# Designing a minibinder for an HTH arsR-type domain-containing protein

The target is an HTH arsR-type domain-containing protein from Streptosporangiales.

Target sequence: MQMNKADLLFPLGSFIDYRRLTMNVAAKPLDRAEAEEYAGWFKALADATRIQIVSLLARHRKPMNVSEIVSASGIGQSTVSHHLKILSEVRFVLVEHRGTSSLYRINEECVSCFPTAADVVMGNPVPTAPTCG

Starting binder: SPPSSDDLWDALIAEFADAARLIAKFLDDQNNGGKNKKNDDDDDKAAGRFSDEEKKKIREAMRKFWKELRKAMRRS

Structure prediction before any mutation:
Amino acid sequence: MQMNKADLLFPLGSFIDYRRLTMNVAAKPLDRAEAEEYAGWFKALADATRIQIVSLLARHRKPMNVSEIVSASGIGQSTVSHHLKILSEVRFVLVEHRGTSSLYRINEECVSCFPTAADVVMGNPVPTAPTCG
Amino acid sequence: SPPSSDDLWDALIAEFADAARLIAKFLDDQNNGGKNKKNDDDDDKAAGRFSDEEKKKIREAMRKFWKELRKAMRRS
């Protein structure tokens, strides 16, 4: 097995081909598309009320409509709808349309891959960022 | 029975949301391209980096939250 041949041939030209480690030489720490995507993800999570809604969905384990989330959380309906829209835009929450109701549930694929994204942002050596869904 | 209560979740949520906010701020600062002249002359060699201690705290807050979230989603 030719170990590391692809690593030796990486076009980045650094001794260690970690984009984070090369930022000392004015290289970008993240690809621009990755930086924008991760900024969206972490901004969506940087709100305790939104994370309350996420935890509620996880503990309930069944899809919930807005009225059910309001009843369980005590948060106002327009606020719940606003936060669910933000969470669904970054795909932490999935929307399922059933008749006239929209049902929301956690995107399990993001839950399994998202912890690695924080390491990528903090400059840990992960050449390939995970994708959620 | 579930983990000990809403008190556990309240603590996990607070630490996780704070960690996410710090990461989001870091990304915003990088997007502004050094426009902010208020340098943290904290011995870090690269501006806008997390210290090793900050990295550990953020990583632990996120790891604890995701672990409990996955457990809650798997309960029968």

Nothing here comes from measurement; all structures and effects on binding are predicted.

## The ends of the binder's helices

Trial 1 combines R49K, A72L and R75Q, and the modelled interface is less stable. Leu72 touches the same target residues as alanine, Ala58 and Arg59, while Gln75 lacks the backbone hydrogen bond to target Arg61. Lys49 makes no lasting contact, and binder Asp6 loses its salt bridge to target Arg59. The lost polar contacts may explain the result.

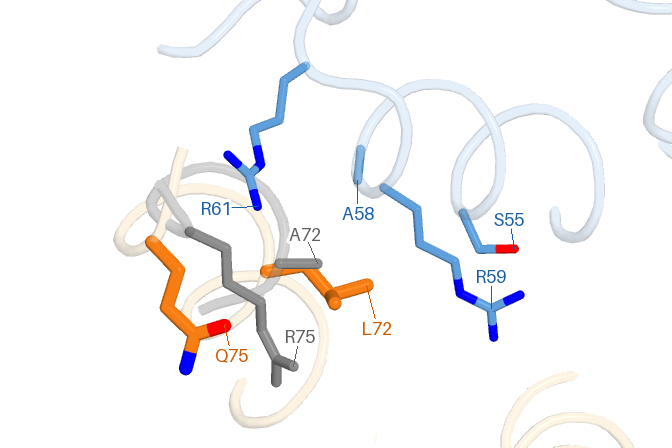
A72L and R75Q beside target Ala58, Arg59 and Arg61, with old side chains gray, new ones orange and target residues blue. Here and below, any dashes link polar atoms that lie close in one sampled model; the description keeps to bonds found in a majority of the models.

Trial 2 evaluates L27F, Q30F and R59K, and the predicted effect on binding is unfavorable. Phe27 adds target Ala35 and Phe42 to leucine's contacts, but Phe30 only grazes the surface. Lys59 gives up arginine's salt bridge to target Asp119 and its packing on Met122, so keeping the positive charge does not preserve the interaction.

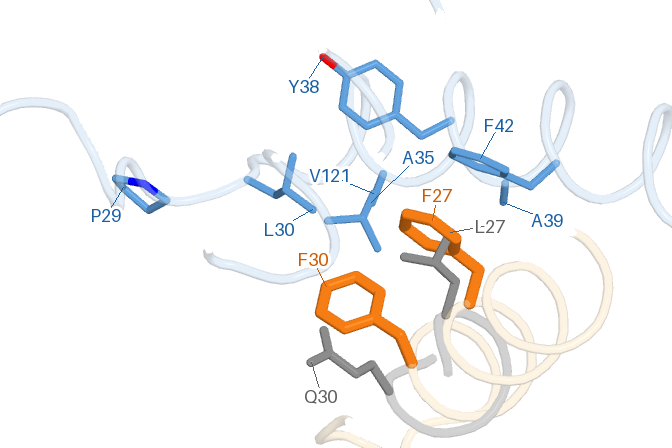
L27F and Q30F near target Ala35, Tyr38, Phe42 and Val121.

Under L27I and K55Y, in trial 3, predicted binding is worse. Ile27 gains target Ala35, and Tyr55 adds a hydrogen bond to target Asn124. However, binder Ile23 and Met62 lose target Ala118, and binder Phe50 loses target Met122. The local gains may come at the expense of neighboring packing.

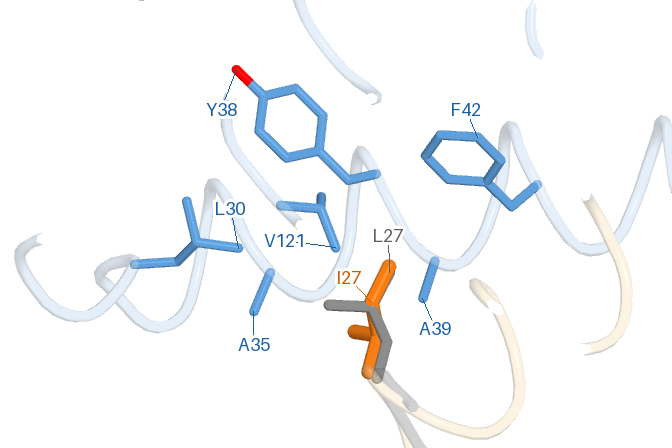
L27I among target Ala35, Tyr38, Ala39 and Val121.

In trial 4, the interface after A72L, R75Y and S76Y is plausibly less stable. A backbone hydrogen bond to target Arg61 appears at position 72 and disappears at 75, and both tyrosines merely brush that arginine. The aromatic rings find little surface to cover.

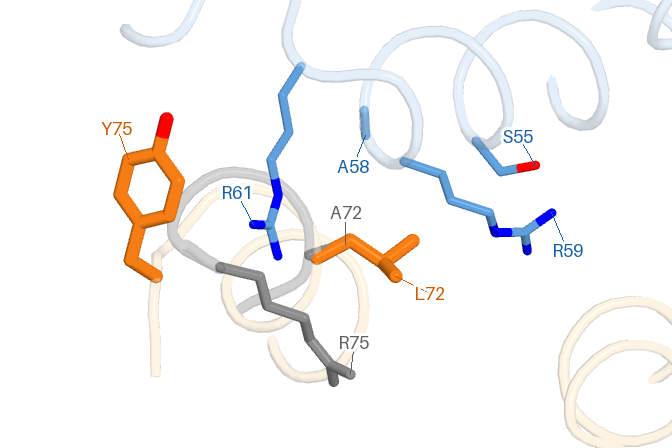
A72L and R75Y near target Ala58, Arg59 and Arg61.

For N31I, I58V and L69A, in trial 5, the computed call is favorable. Asn31 has no regular partner, whereas Ile31 lies against target Ala35 and Glu36. Val58 retains target Met122, and Ala69 surrenders leucine's packing on target Val54, Ala58 and Val111. Binder Phe16 and Met62 now reach target Phe114, and binder Ile13 reaches target Ser55. Smaller side chains may let the helices settle differently, though no substitution can be credited alone. This variant becomes the parent sequence.

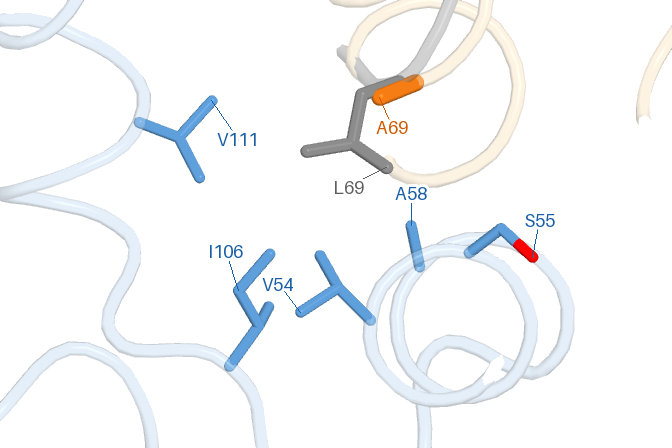
L69A facing target Val54, Ala58 and Val111.

## The central helical face and its flanks

Under A20L, K55R and W66F, in trial 6, predicted binding is far worse. Arg55 adds a hydrogen bond to target Asn124, and Phe66 keeps tryptophan's partners. Leu20 extends beyond target Leu45 and Ala46 to Phe42, Ile51 and Phe114, but binder Ile13 and Ala17 both lose target Ala48. Leucine may prop the first helix away from the surface.

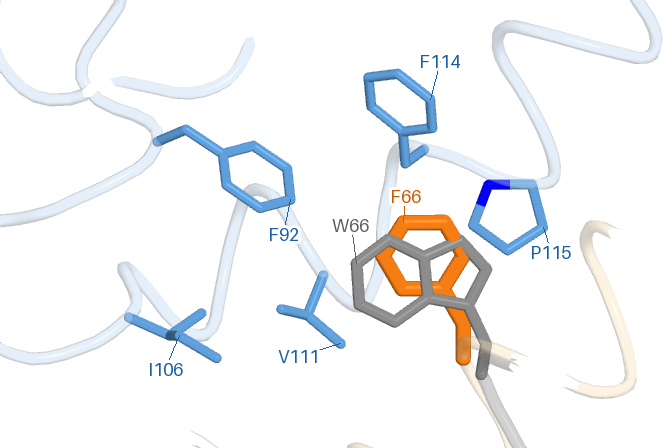
W66F beside target Phe92, Val111, Phe114 and Pro115.

Trial 7 pairs F26Y with A72L, and the modelled interface is much less stable. The positions keep their respective target partners, Val121 and Arg59. Elsewhere, binder Phe65 loses target Val54 and Ser55, and binder Ala17 loses target Asp47. Bulk at 72 might disturb the second helix, but the contacts do not clearly account for so large a drop.

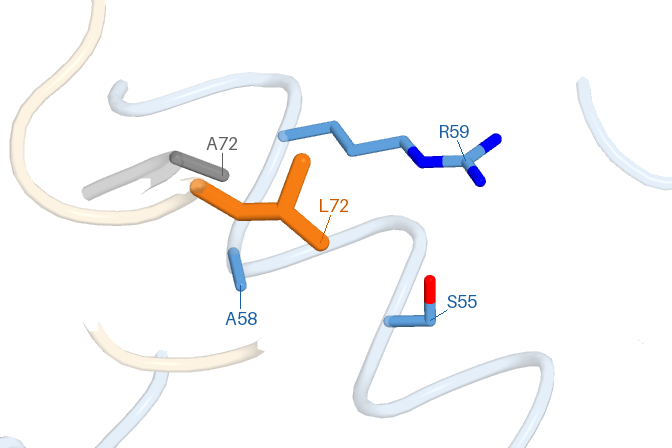
A72L near target Ser55, Ala58 and Arg59.

Trial 8 evaluates A20L with L27W, and the prediction is strongly unfavorable. The binder cannot be placed reliably. In the parent sequence, Ala20 rests on target Leu45 and Ala46, and Leu27 fits among target Ala35, Tyr38, Ala39 and Val121. Enlarging both may exceed the available room.

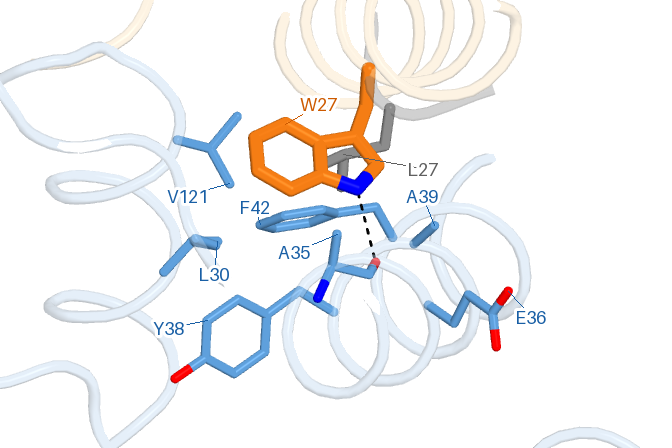
L27W with target Ala35, Tyr38, Ala39 and Val121.

Under A17M and F65V, in trial 9, predicted binding is much worse, again without a dependable binding arrangement. Ala17 ordinarily sits against target Asp47 and Ala48, while Phe65 covers target Ile51, Val54 and Ser55. Methionine could crowd the first site while valine leaves the second underfilled.

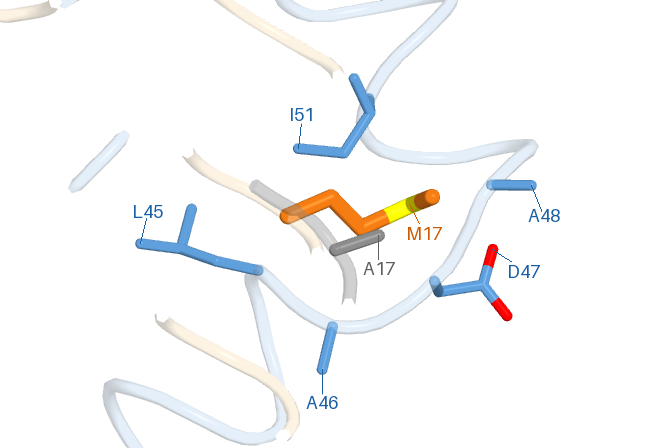
A17M near target Ala46, Asp47 and Ala48.

In trial 10, the interface after A20L, G34Y and W66F is predicted to be far less stable. Tyr34 gives a binder loop a new contact with target Arg32, while Phe66 misses target Phe92. Leu20 spreads as in trial 6, and binder Ala17 again loses target Asp47 and Ala48. This fits the idea of a displaced helix, although both trials also contain W66F.

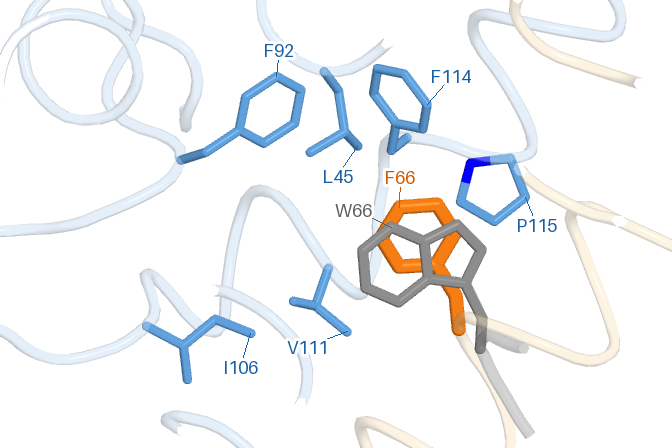
W66F with target Phe92, Val111, Phe114 and Pro115.

For A20L, F65Y and A69I, in trial 11, the computed call is unfavorable. Tyr65 hydrogen-bonds to target Ser55 but loses Val54, and Ile69 packs against target Ser55, Ala58 and Val111. Leu20 reaches target Phe114 as binder Phe16 loses it, and binder Ile13 and Ala17 each shed a contact. The larger side chains seem to displace existing packing.

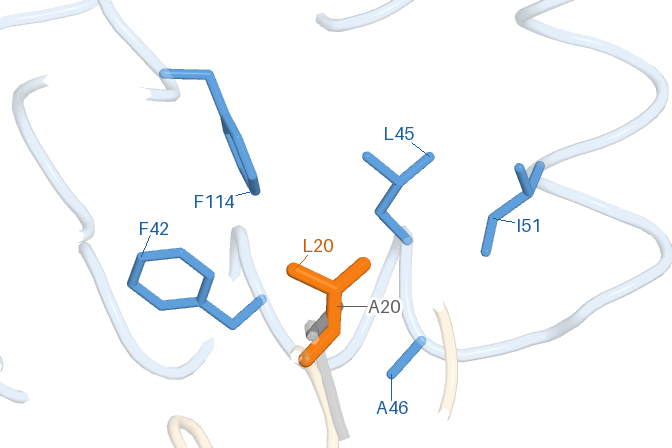
A20L near target Leu45, Ala46 and Phe114.

Under I13T and A20Y, in trial 12, predicted binding is far worse, and the binder's position is uncertain. Ile13 normally spans target Ala48, Ile51, Gln52 and Ser55, a largely nonpolar contact that the smaller, polar threonine would probably serve poorly. Tyrosine also puts a ring where only alanine's methyl group meets target Leu45 and Ala46.

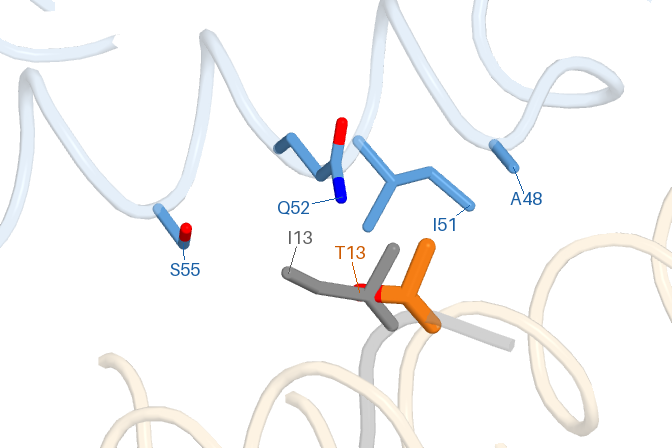
I13T facing target Ala48, Ile51, Gln52 and Ser55.

## The rim of the interface

Trial 13 applies A72L and R75Q, and the modelled interface is much less stable. Leu72 adds target Ala58, while Gln75 drops arginine's light touch on target Arg61. Binder Trp66 loses target Phe92, and binder Ala17 loses target Asp47. The direction matches trial 1, but these modest contact changes leave the size unexplained.

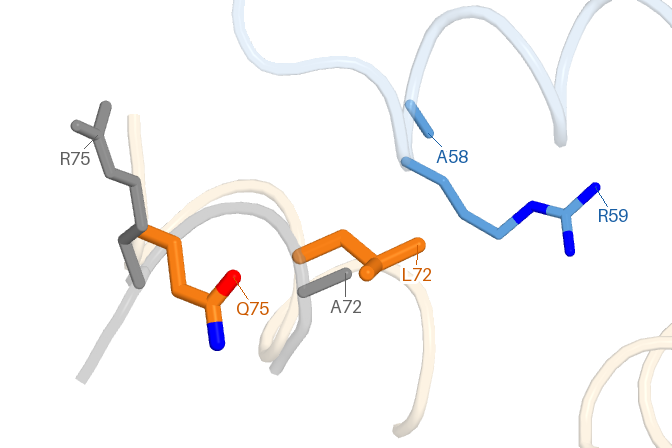
A72L and R75Q near target Ala58 and Arg59, with the old binder laid onto the new pose.

Trial 14 evaluates R21Y, Q30L and I31H, and the predicted effect is strongly unfavorable. Tyr21 settles on target Ala46, and Leu30, like glutamine, finds no consistent partner. His31 keeps target Glu36 but loses Ala35. That small nonpolar patch may suit isoleucine better than a polar ring.

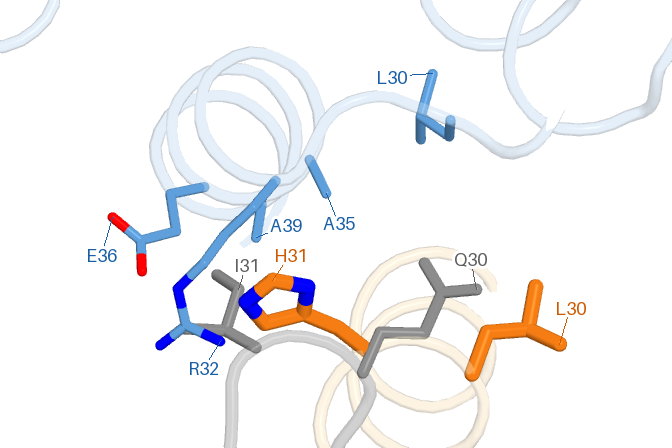
I31H and Q30L near target Arg32, Ala35 and Glu36.

Under I31R and F50M, in trial 15, predicted binding is much worse. Met50 preserves the contact with target Met122. Arg31 touches target Glu36 without forming a salt bridge, loses Ala35 and brings its positive charge near target Lys43. Repulsion may contribute, and the loss of Ala35 is shared with the histidine variant.

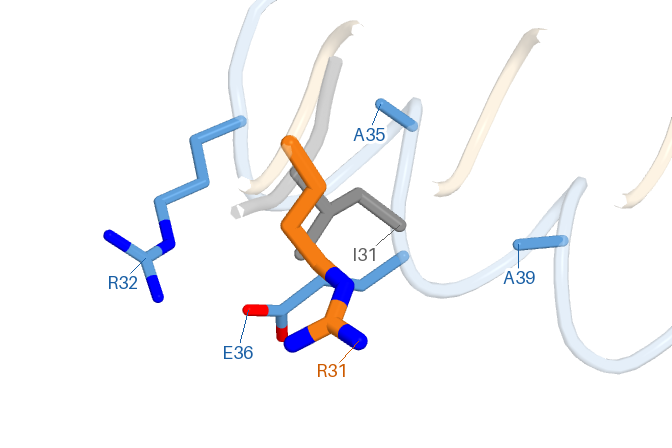
I31R near target Ala35, Glu36 and Ala39.

In trial 16, the interface after A24R and A72V is plausibly far less stable. Val72 still touches target Arg59, and Arg24 still meets target Phe42 and Lys43. However, binder Asp28 loses its salt bridge to that lysine, which a long, positive neighbor could disrupt. Binder Ala17 also loses target Asp47, but that happens with so many unrelated substitutions that it says little about the cause.

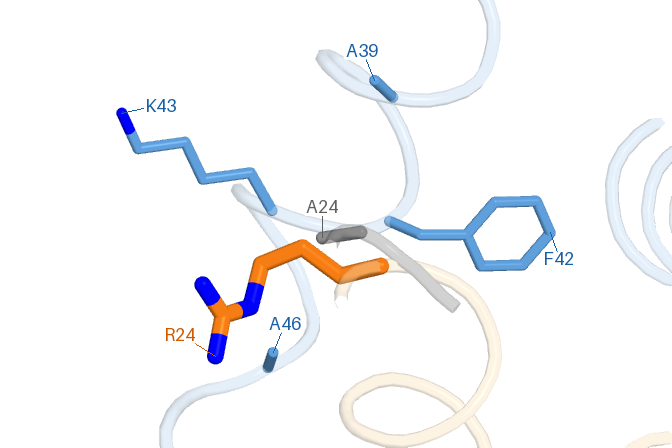
A24R beside target Phe42 and Lys43.

## The hydrophobic surface around target Phe114

For F16K and R21Y, in trial 17, the computed call is strongly unfavorable, and no trustworthy bound arrangement emerges. Arg21 only skims the target, whereas Phe16 nestles against target Leu45, Ile51 and Phe114. Lysine would remove the ring and bury a charge among nonpolar groups, a likely cost, though R21Y may also contribute.

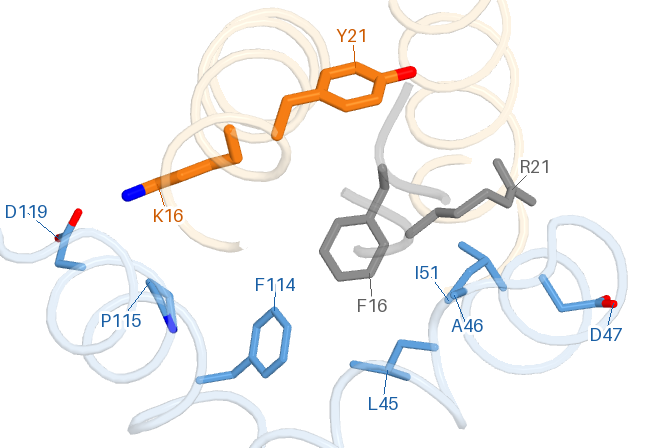
F16K and R21Y near target Leu45, Ala46, Ile51 and Phe114, with the variant laid onto the earlier design's pose.

Under W66F and R70L, in trial 18, predicted binding is better. Phe66 keeps target Phe92, Val111, Phe114 and Pro115 and adds Cys110, while Leu70 replaces arginine with an uncharged side chain against target Val111. Binder Phe16 and Met62 trade target Phe114 for Phe92 and Pro115, respectively. The pair plausibly fits this nonpolar surface better, and the result suggests that W66F alone does not explain trials 6 and 10. Both substitutions enter the parent sequence.

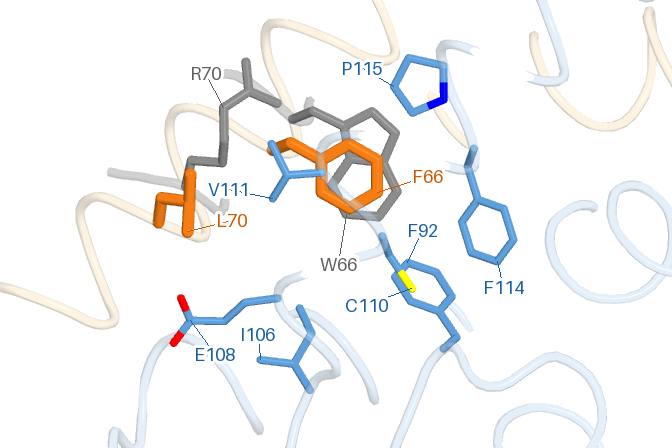
W66F and R70L beside target Phe92, Cys110, Val111, Phe114 and Pro115.

Trial 19 introduces A20L and R63Y, and the modelled interface is much less stable. Tyr63 gains target Pro115, and Leu20 adds target Phe42 and Ile51. Meanwhile, binder Ile13 loses target Ala48 and Ser55, and binder Phe16 loses target Phe92. Once again, leucine at 20 accompanies lost packing earlier in the helix, so the parent sequence stays unchanged.

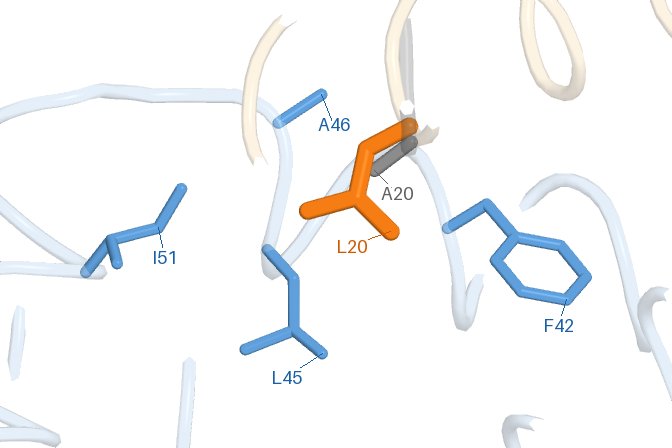
A20L among target Phe42, Leu45, Ala46 and Ile51.

## What this target wants from a binder

The best design comes from trial 18. It carries N31I, I58V, W66F, L69A and R70L, has a confidently modelled interface and is predicted to bind better than the starting binder.

Final binder: SPPSSDDLWDALIAEFADAARLIAKFLDDQINGGKNKKNDDDDDKAAGRFSDEEKKKVREAMRKFFKEALKAMRRS

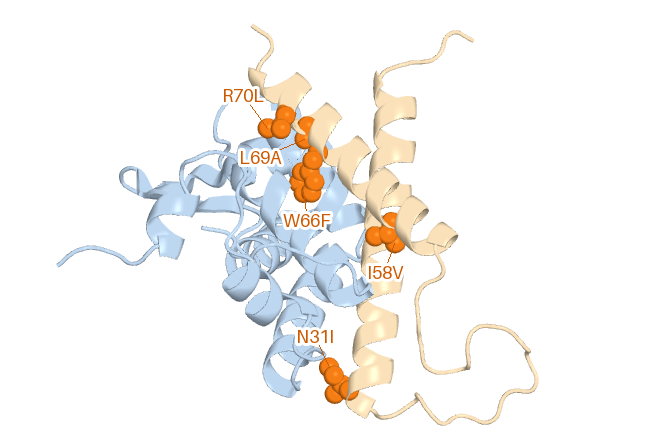
The final complex, with the target pale blue, the binder pale orange and side chains that differ from the start as orange spheres.

The predictions favor two helices presenting a closely fitted hydrophobic face. On the binder's first helix, Ile13 and Phe16 cover the area around target Ile51, Ile23 and Leu27 meet target Val121, and Ile31 extends the face to target Ala35. On the second, Met62, Phe65, Phe66 and Leu70 supply nonpolar packing across target Phe42, Val54, Val111 and Phe114. Binder Phe50 and Val58 lie against target Met122.

Small side chains appear just as important. The predictions favor alanine at binder positions 17, 20, 24, 69 and 72. Every variant that enlarges 20 or 72 fares worse, although substitutions always come in combination, so individual preferences remain inferences.

At the rim, the favored design keeps salt bridges from binder Asp6, Asp28 and Arg59 to target Arg59, Lys43 and Asp119, respectively. The predictions argue against polar or charged replacements at binder positions 13, 16 and 31, positive charge near target Lys43, and extra bulk that gains local contacts while loosening the rest of a helix.